Designing a minibinder for a PAR14-like RRM domain protein

The target is the PAR14-like first RRM domain-containing protein from Sinocyclocheilus anshuiensis.

Target sequence: MDEYYPIIVEGDWGPEHAKSVKNKLQIYFQSKKKSQGGDCVVQYNDGSRSATILFKTPDIQDSVLSKAEHIITTDNQKIKLKVYKPSDAEEQ

Starting binder sequence: MSEEKREEASRQITEITRDTLKVVADEIEDELERYVREGGRTSERDLIRRIRRILITGAIFLRRMIRQVLRENQ

Co-folded model of the target and the binder:
């Protein structure tokens, strides 16, 4: 059974672009330079304003959480992302 | 795979290709800016090696993403 290290990501993206948002999140969090992330899988339910990103190591998870700001771009609009651990939504 | 599913897969693959290549281009731009900033003491061979690694890593990732899209649309 493979171990993975999740984060929750929230953003004000439109529900009508669900497949586009899923892929954009995966590309973003896969990029170490953009997000401080790495190899990951995105879990996203259509219509939601949140997604779960599954990283392969806790070091990558911590690295992503330590970055002060996460932003993705869609249709020339910047969408600010809120990121946190599932079990620790308030205090680290 | 139905025609409707093939059209959807094509749209997704087109978008992920464009998005991934933008990330690759941004990474190459960062390496070029570093190279310029470091002056002529940095080897052109080292720059090309770094760019090559960025391209290969991007291609492997893109191929994986395309496979995933095709599986999801059967």
């Amino acid at each position: 059974m493979d171990e993975y290290y999740p984060i929750i990501v929230e953003g004000d993206w439109g529900p009508e672009h669900a497949k586009s948002v899923k892929n954009k999140l995966q590309i973003y969090f896969q990029s170490k330079k953009k997000s401080q992330g790495g190899d990951c899988v995105v879990q996203y339910n259509d219509g939601s304003r949140s997604a779960t990103i599954l990283f392969k190591t806790p070091d990558i998870q911590d690295s992503v959480l330590s970055k002060a700001e996460h932003i993705i771009t869609t249709d020339n609009q910047k969408i600010k992302l809120k990121v946190y651990k599932p079990s620790d939504a308030e205090e680290q | 795979m139905s025609e409707e599913k093939r059209e959807e897969a094509s749209r997704q693959i087109t978008e992920i290709t464009r998005d991934t290549l933008k990330v690759v281009a941004d990474e190459i731009e960062d390496e070029l800016e570093r190279y310029v900033r470091e002056g002529g003491r940095t080897s052109e061979r080292d720059l090309i090696r770094r760019i090559r690694r960025i391209l290969i890593t991007g291609a492997i990732f893109l191929r994986r993403m395309i496979r995933q899209v095709l599986r999801e649309n059967q």

Every structure and outcome here is a computed prediction, and nothing has been measured.

1. What happens when the binder takes I16H and R34E, both in helix 1? Result: predicted affinity falls. Binder I16 rests against target N23, while binder R34 has no regular partner on the target. The variant cannot be placed reliably, so its contacts are unknown. A polar histidine ring may be a poor substitute for a branched hydrocarbon, but the charge reversal at 34 could also contribute.

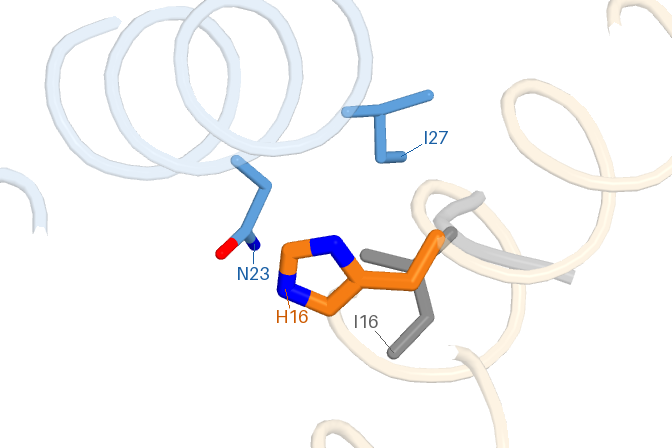
I16H beside target N23 and I27, with the variant overlaid on the earlier pose, the old side chain gray, the new one orange and target residues blue. Throughout, dashed lines are the polar contacts of just the one model drawn; a bond that most other predictions lack is treated as absent in the text.

2. How does the binder fare with I16Y in helix 1 and Q68F in helix 2? Result: predicted binding is much weaker. Tyrosine replaces the isoleucine lying against target N23, and phenylalanine replaces a glutamine with no lasting target contact. No convincing arrangement of the complex emerges. Position 16 may have little room for a ring, although neither mutation is tested alone.

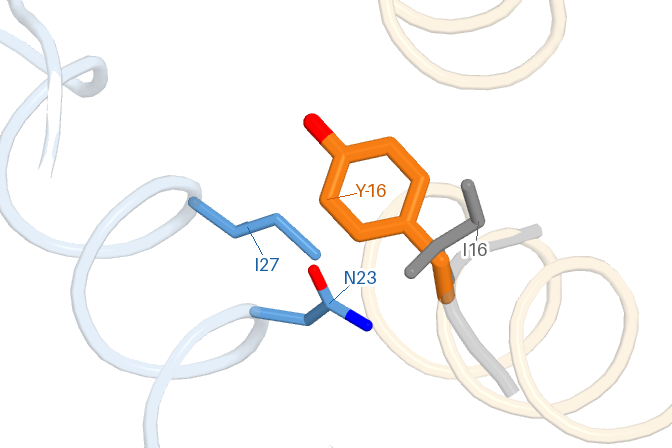
I16Y overlaid on the earlier pose, with target N23 and I27.

3. What do two threonines in helix 1, Q12T and V23T, do? Result: predicted affinity falls sharply. Binder Q12 lies against target K19, and binder V23 grazes target I27, S31 and K34. With the mutations, the binder's placement becomes uncertain. Threonine may be too short to stand in for glutamine, or its hydroxyl may be unwelcome near the nonpolar target I27.

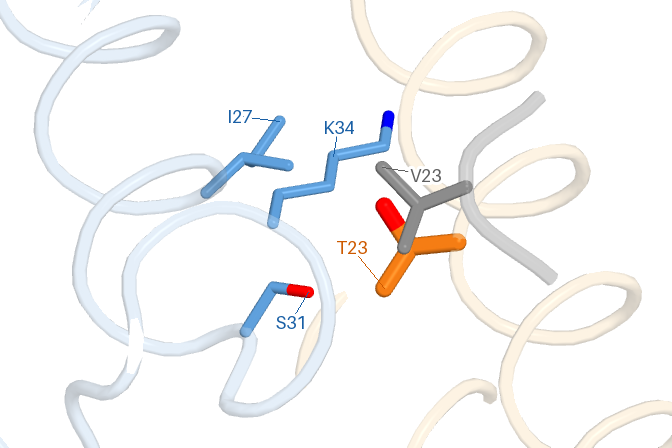
V23T with target I27, S31 and K34.

4. Does reversing a charge in helix 1 with K22E matter? Result: predicted affinity rises, and this becomes the best design so far. Neither lysine nor glutamate at binder position 22 keeps a target contact, so direct contacts do not explain the gain. Longer-range electrostatics is a plausible cause, since the target site is rich in lysines and should favor a more negative partner.

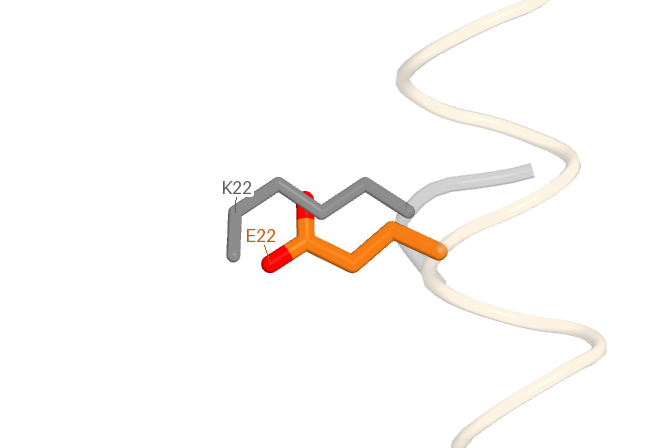
Binder K22E, with no target residue near enough to draw.

5. What follows from making helix 1 more hydrophobic with E15L and T20I? Result: the variant is inferior by the score to the best design so far. Binder E15 hydrogen-bonds to and rests against target S20, and forms a salt bridge with target K24. Leucine keeps none of these interactions. Meanwhile, binder I20 settles against target I27, which threonine only brushes. The lost polar contacts seem to outweigh the added packing.

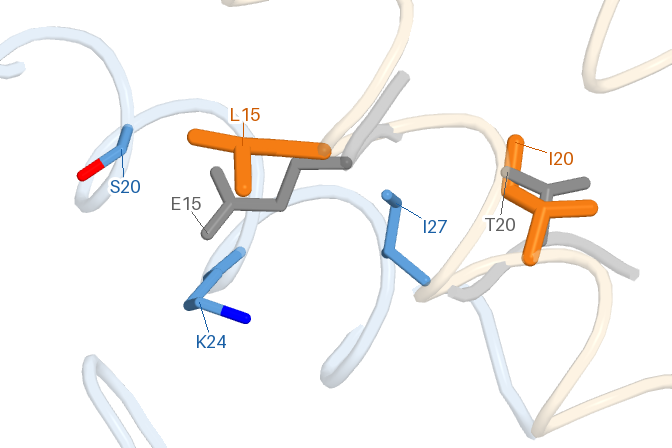
E15L and T20I with target S20, K24 and I27.

6. How does the design respond to F61L and M65Q in helix 2? Result: predicted binding is far weaker. Binder F61 lies across target Q26, I27 and Q30, and binder M65 sits against target N23 and Q26. The variant has no dependable position on the target. Shrinking one side chain and making the other polar probably undermines this shared patch, though the blame cannot be divided between them.

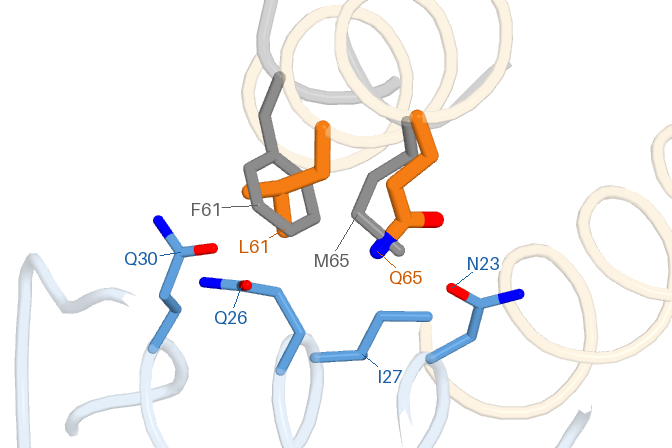
M65Q and F61L with target N23, Q26, I27 and Q30.

7. What if T20I in helix 1 is paired with F61R in helix 2? Result: predicted binding is stronger, and both mutations join K22E in the best design so far. Binder I20 turns a glancing touch on target I27 into real packing. Arginine at 61 gives up phenylalanine's contacts with target Q26 and I27, but still lies along target Q30, hydrogen-bonds to its backbone and forms a salt bridge with target D39. Binder I16 also loses a contact it had acquired with target I27. The pair may divide the work, isoleucine covering the hydrophobic spot while arginine serves the polar groups nearby, but neither earns the credit alone.

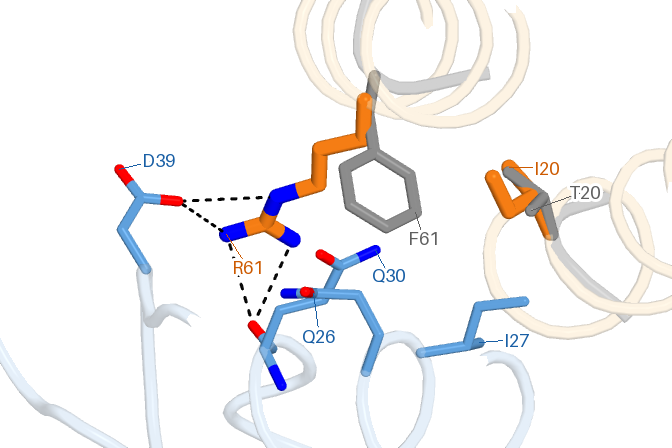
F61R and T20I with target Q26, I27, Q30 and D39.

8. Where do I16R in helix 1 and M65H in helix 2 lead? Result: there is a large fall in predicted affinity. Binder I16 and M65 both press against target N23, and the methionine also covers target Q26 and I27. The new complex is too uncertain for its contacts to be read. Even polar target residues offer surfaces to pack against, and these appear to suit nonpolar partners better than a charge or a polar ring.

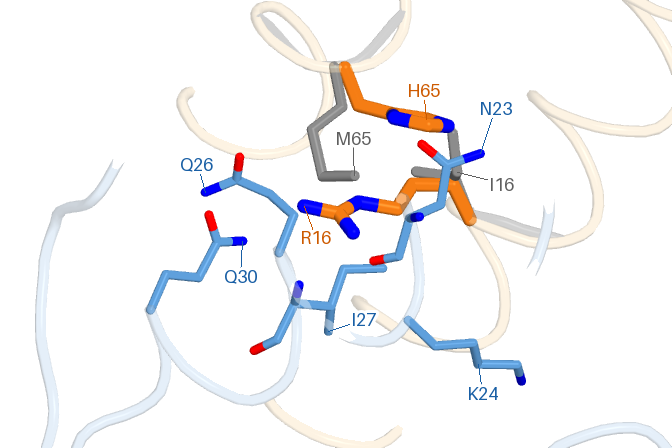
M65H and I16R overlaid on the earlier pose, with target N23, K24, Q26, I27 and Q30.

9. What is the effect of lengthening an acidic side chain in helix 1 with D26E? Result: predicted affinity is about the same, and D26 stays. The aspartate forms a salt bridge with target K34, and has packing and a backbone hydrogen bond with target K33. Glutamate keeps only the salt bridge, which suggests that the negative charge matters more here than the exact fit.

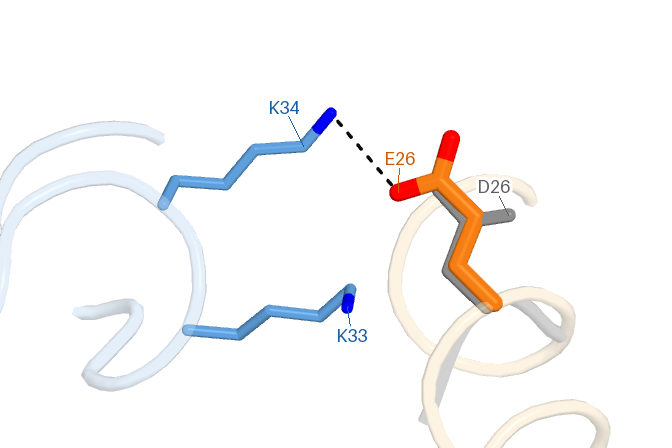
D26E with target K33 and K34.

10. How do E27G in helix 1 and V69I in helix 2 play out? Result: the variant is far inferior by the score. Binder E27 only skims target S31 and K33, and binder V69 has no consistent contact, yet the variant cannot be placed with confidence. Such sparse contacts do not account for the loss. Glycine may loosen the helix while removing a useful negative charge, and an effect of the larger isoleucine cannot be excluded.

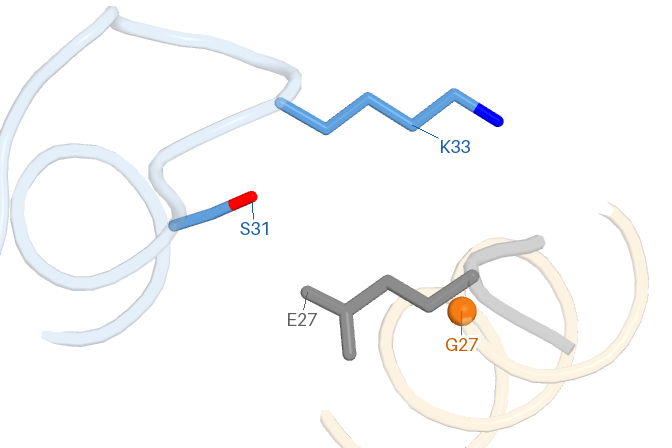
E27G with target S31 and K33.

11. What comes of R18P in helix 1 together with G58E in helix 2? Result: predicted affinity rises, and both mutations enter the best design so far. Neither position holds a target contact before or after, and binder E15 loses its salt bridge to target K24, so the contacts leave the gain unexplained. Both mutations make the binder more negative, which may suit the target's lysines. Glutamate also favors a helix more than glycine does, whereas proline usually strains one.

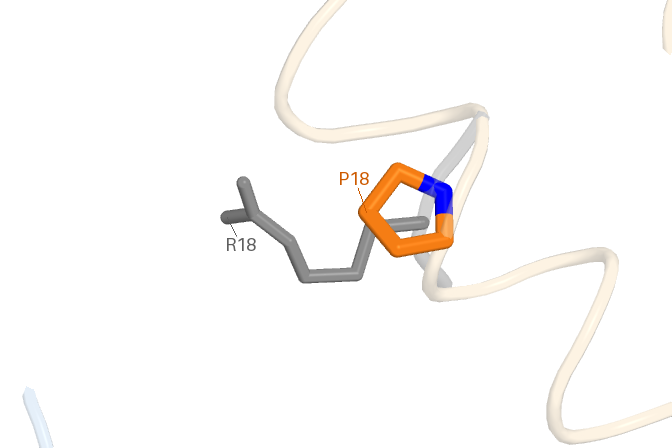
R18P, with no target residue near enough to draw.

12. What do Q68W and V69D, neighbors in helix 2, bring? Result: predicted binding becomes much weaker. Binder Q68 lightly touches target K22, and binder V69 now brushes target N23. After the mutations, no trustworthy binding arrangement is found. Tryptophan may crowd the edge of the interface, or aspartate may put a charge where a nonpolar group fits better. Added negative charge is evidently no guarantee of a gain.

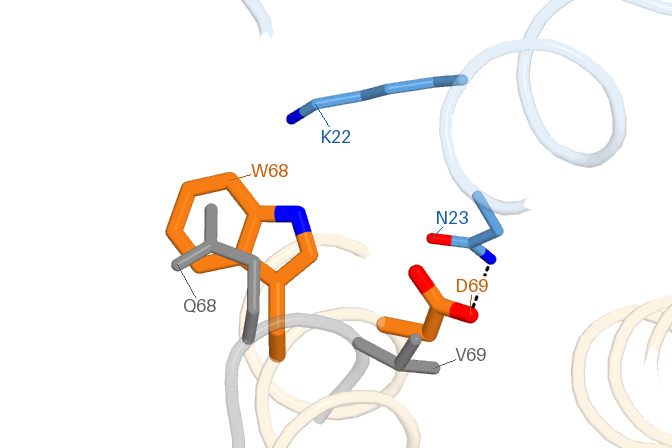
V69D and Q68W with target K22 and N23.

13. How do two conservative mutations, I16L in helix 1 and R61K in helix 2, compare with the best design so far? Result: predicted affinity falls steeply. Leucine only grazes target N23 and I27, where isoleucine sits firmly against N23. Lysine keeps the packing and backbone hydrogen bond with target Q30 but loses the salt bridge to target D39. New contacts, from binder D19 to target I27 and from binder D26 to target K33, do not compensate. Isoleucine's branching, arginine's longer reach, or both seem to matter.

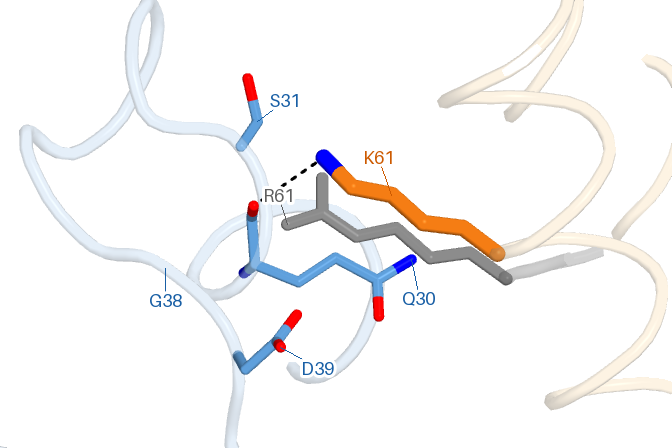
R61K with target Q30, S31, G38 and D39.

14. What happens when P18R restores the original arginine, alongside Y35F, also in helix 1? Result: predicted binding is essentially unchanged, and neither mutation is kept. Neither position engages the target in either form, although binder E15 regains its salt bridge with target K24. The proline thus looks dispensable. That hints at G58E as the useful mutation in trial 11, but the presence of Y35F prevents a clean conclusion.

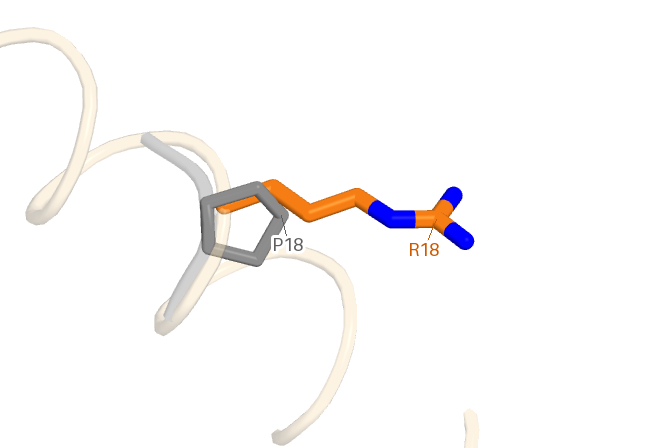
P18R, with no target residue near enough to draw.

15. Does the charge reversal E8R, early in helix 1, make a difference? Result: predicted binding is far weaker. Binder E8 makes only slight contact with target K19, and arginine makes no lasting contact at all. Nearby, binder Q12 loses its hydrogen bond to target N23. This single mutation is responsible, plausibly because repulsion between the arginine and target K19 shifts this end of the helix.

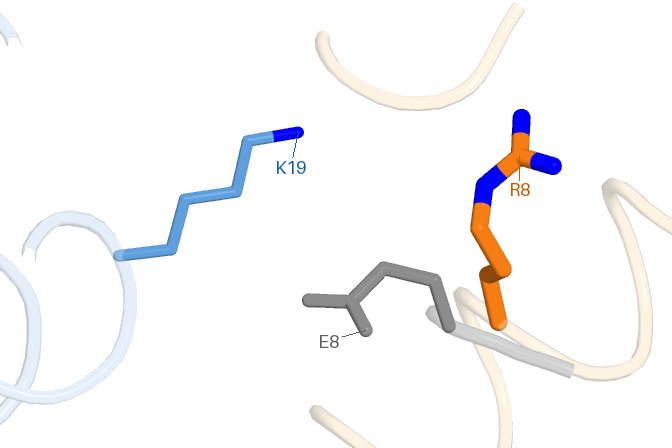
E8R with target K19.

16. What about exchanging the lengths of two acids in helix 1, with E15D and D26E? Result: the variant is about level by the score, and the best design so far stands. The shorter aspartate at 15 loses the hydrogen bond to target S20. Glutamate at 26 keeps the salt bridge with target K34 and adds packing against target K33. The two effects may cancel, or each may be small because the charges are preserved.

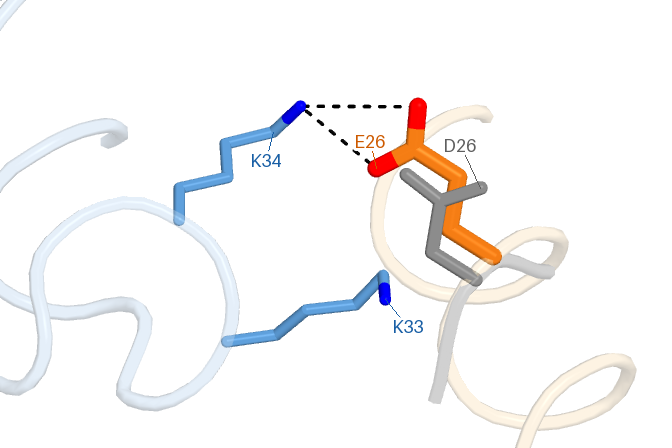
D26E with target K33 and K34.

17. How does the binder do with E8V in helix 1 and E72L in helix 2? Result: predicted affinity falls a long way. Binder E8 just reaches target K19, and binder E72 forms a salt bridge with target K22. With hydrophobic residues in their places, the binder's position is unresolved. Losing two acids that face lysines is a likely cause, though their separate shares are unknown.

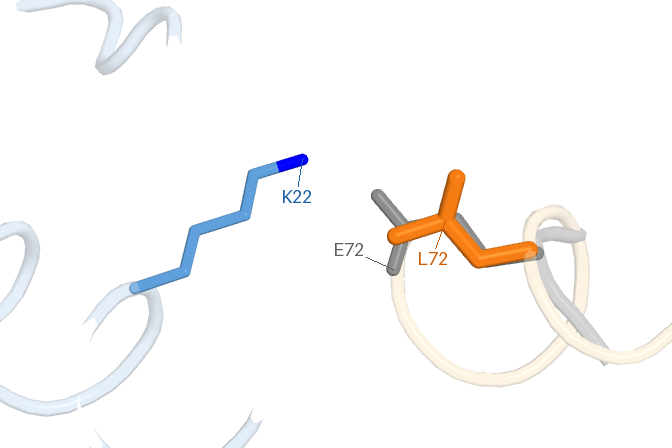
E72L overlaid on the earlier pose, with target K22.

The best design overall comes from trial 11 and carries R18P, T20I, K22E, G58E and F61R. Its predicted binding is far stronger than that of the starting design, and its interface is modelled with confidence.

Final binder sequence: MSEEKREEASRQITEITPDILEVVADEIEDELERYVREGGRTSERDLIRRIRRILITEAIRLRRMIRQVLRENQ

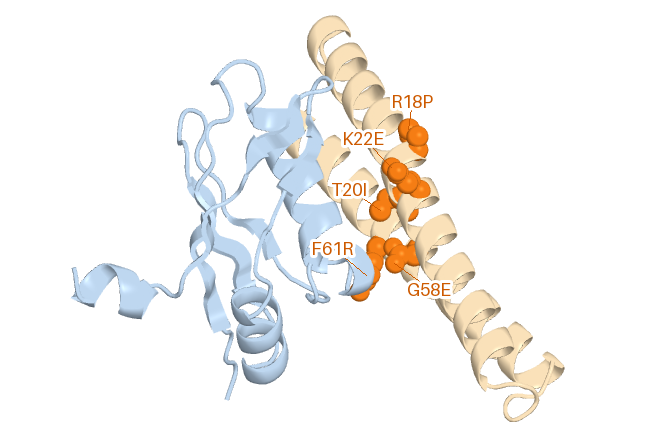
The whole final complex, with the target pale blue, the binder pale orange and the side chains that differ from the start shown as orange spheres.

The predictions favor a binder with a compact nonpolar center. Isoleucine at 16 meets target N23, isoleucine at 20 covers target I27, and methionine at 65 spans target N23, Q26 and I27. Beside them, arginine at 61 reaches both the backbone of target Q30 and the charge of target D39. Binder Q12 and E15 add hydrogen bonds to target N23 and S20, respectively.

Around that center, the predictions favor acids facing the target's lysines. Binder D19 pairs with target K24, binder D26 with target K34, binder D30 with target K33, and binder E72 with target K22. Either acid serves at 26, while the roles of 19 and 30 rest on modelled contacts alone. Glutamate is also preferred to arginine at binder position 8 and to lysine at binder position 22, despite little or no direct contact.

The clearest thing to avoid is positive charge at those two positions. With less certainty, because the mutations come in pairs, the predictions also disfavor replacing binder I16 even with leucine, putting polar residues at 65, using leucine or lysine at 61, trading the acids at 8, 15 or 72 for hydrophobic residues, placing glycine at 27, and adding aromatic bulk at 68.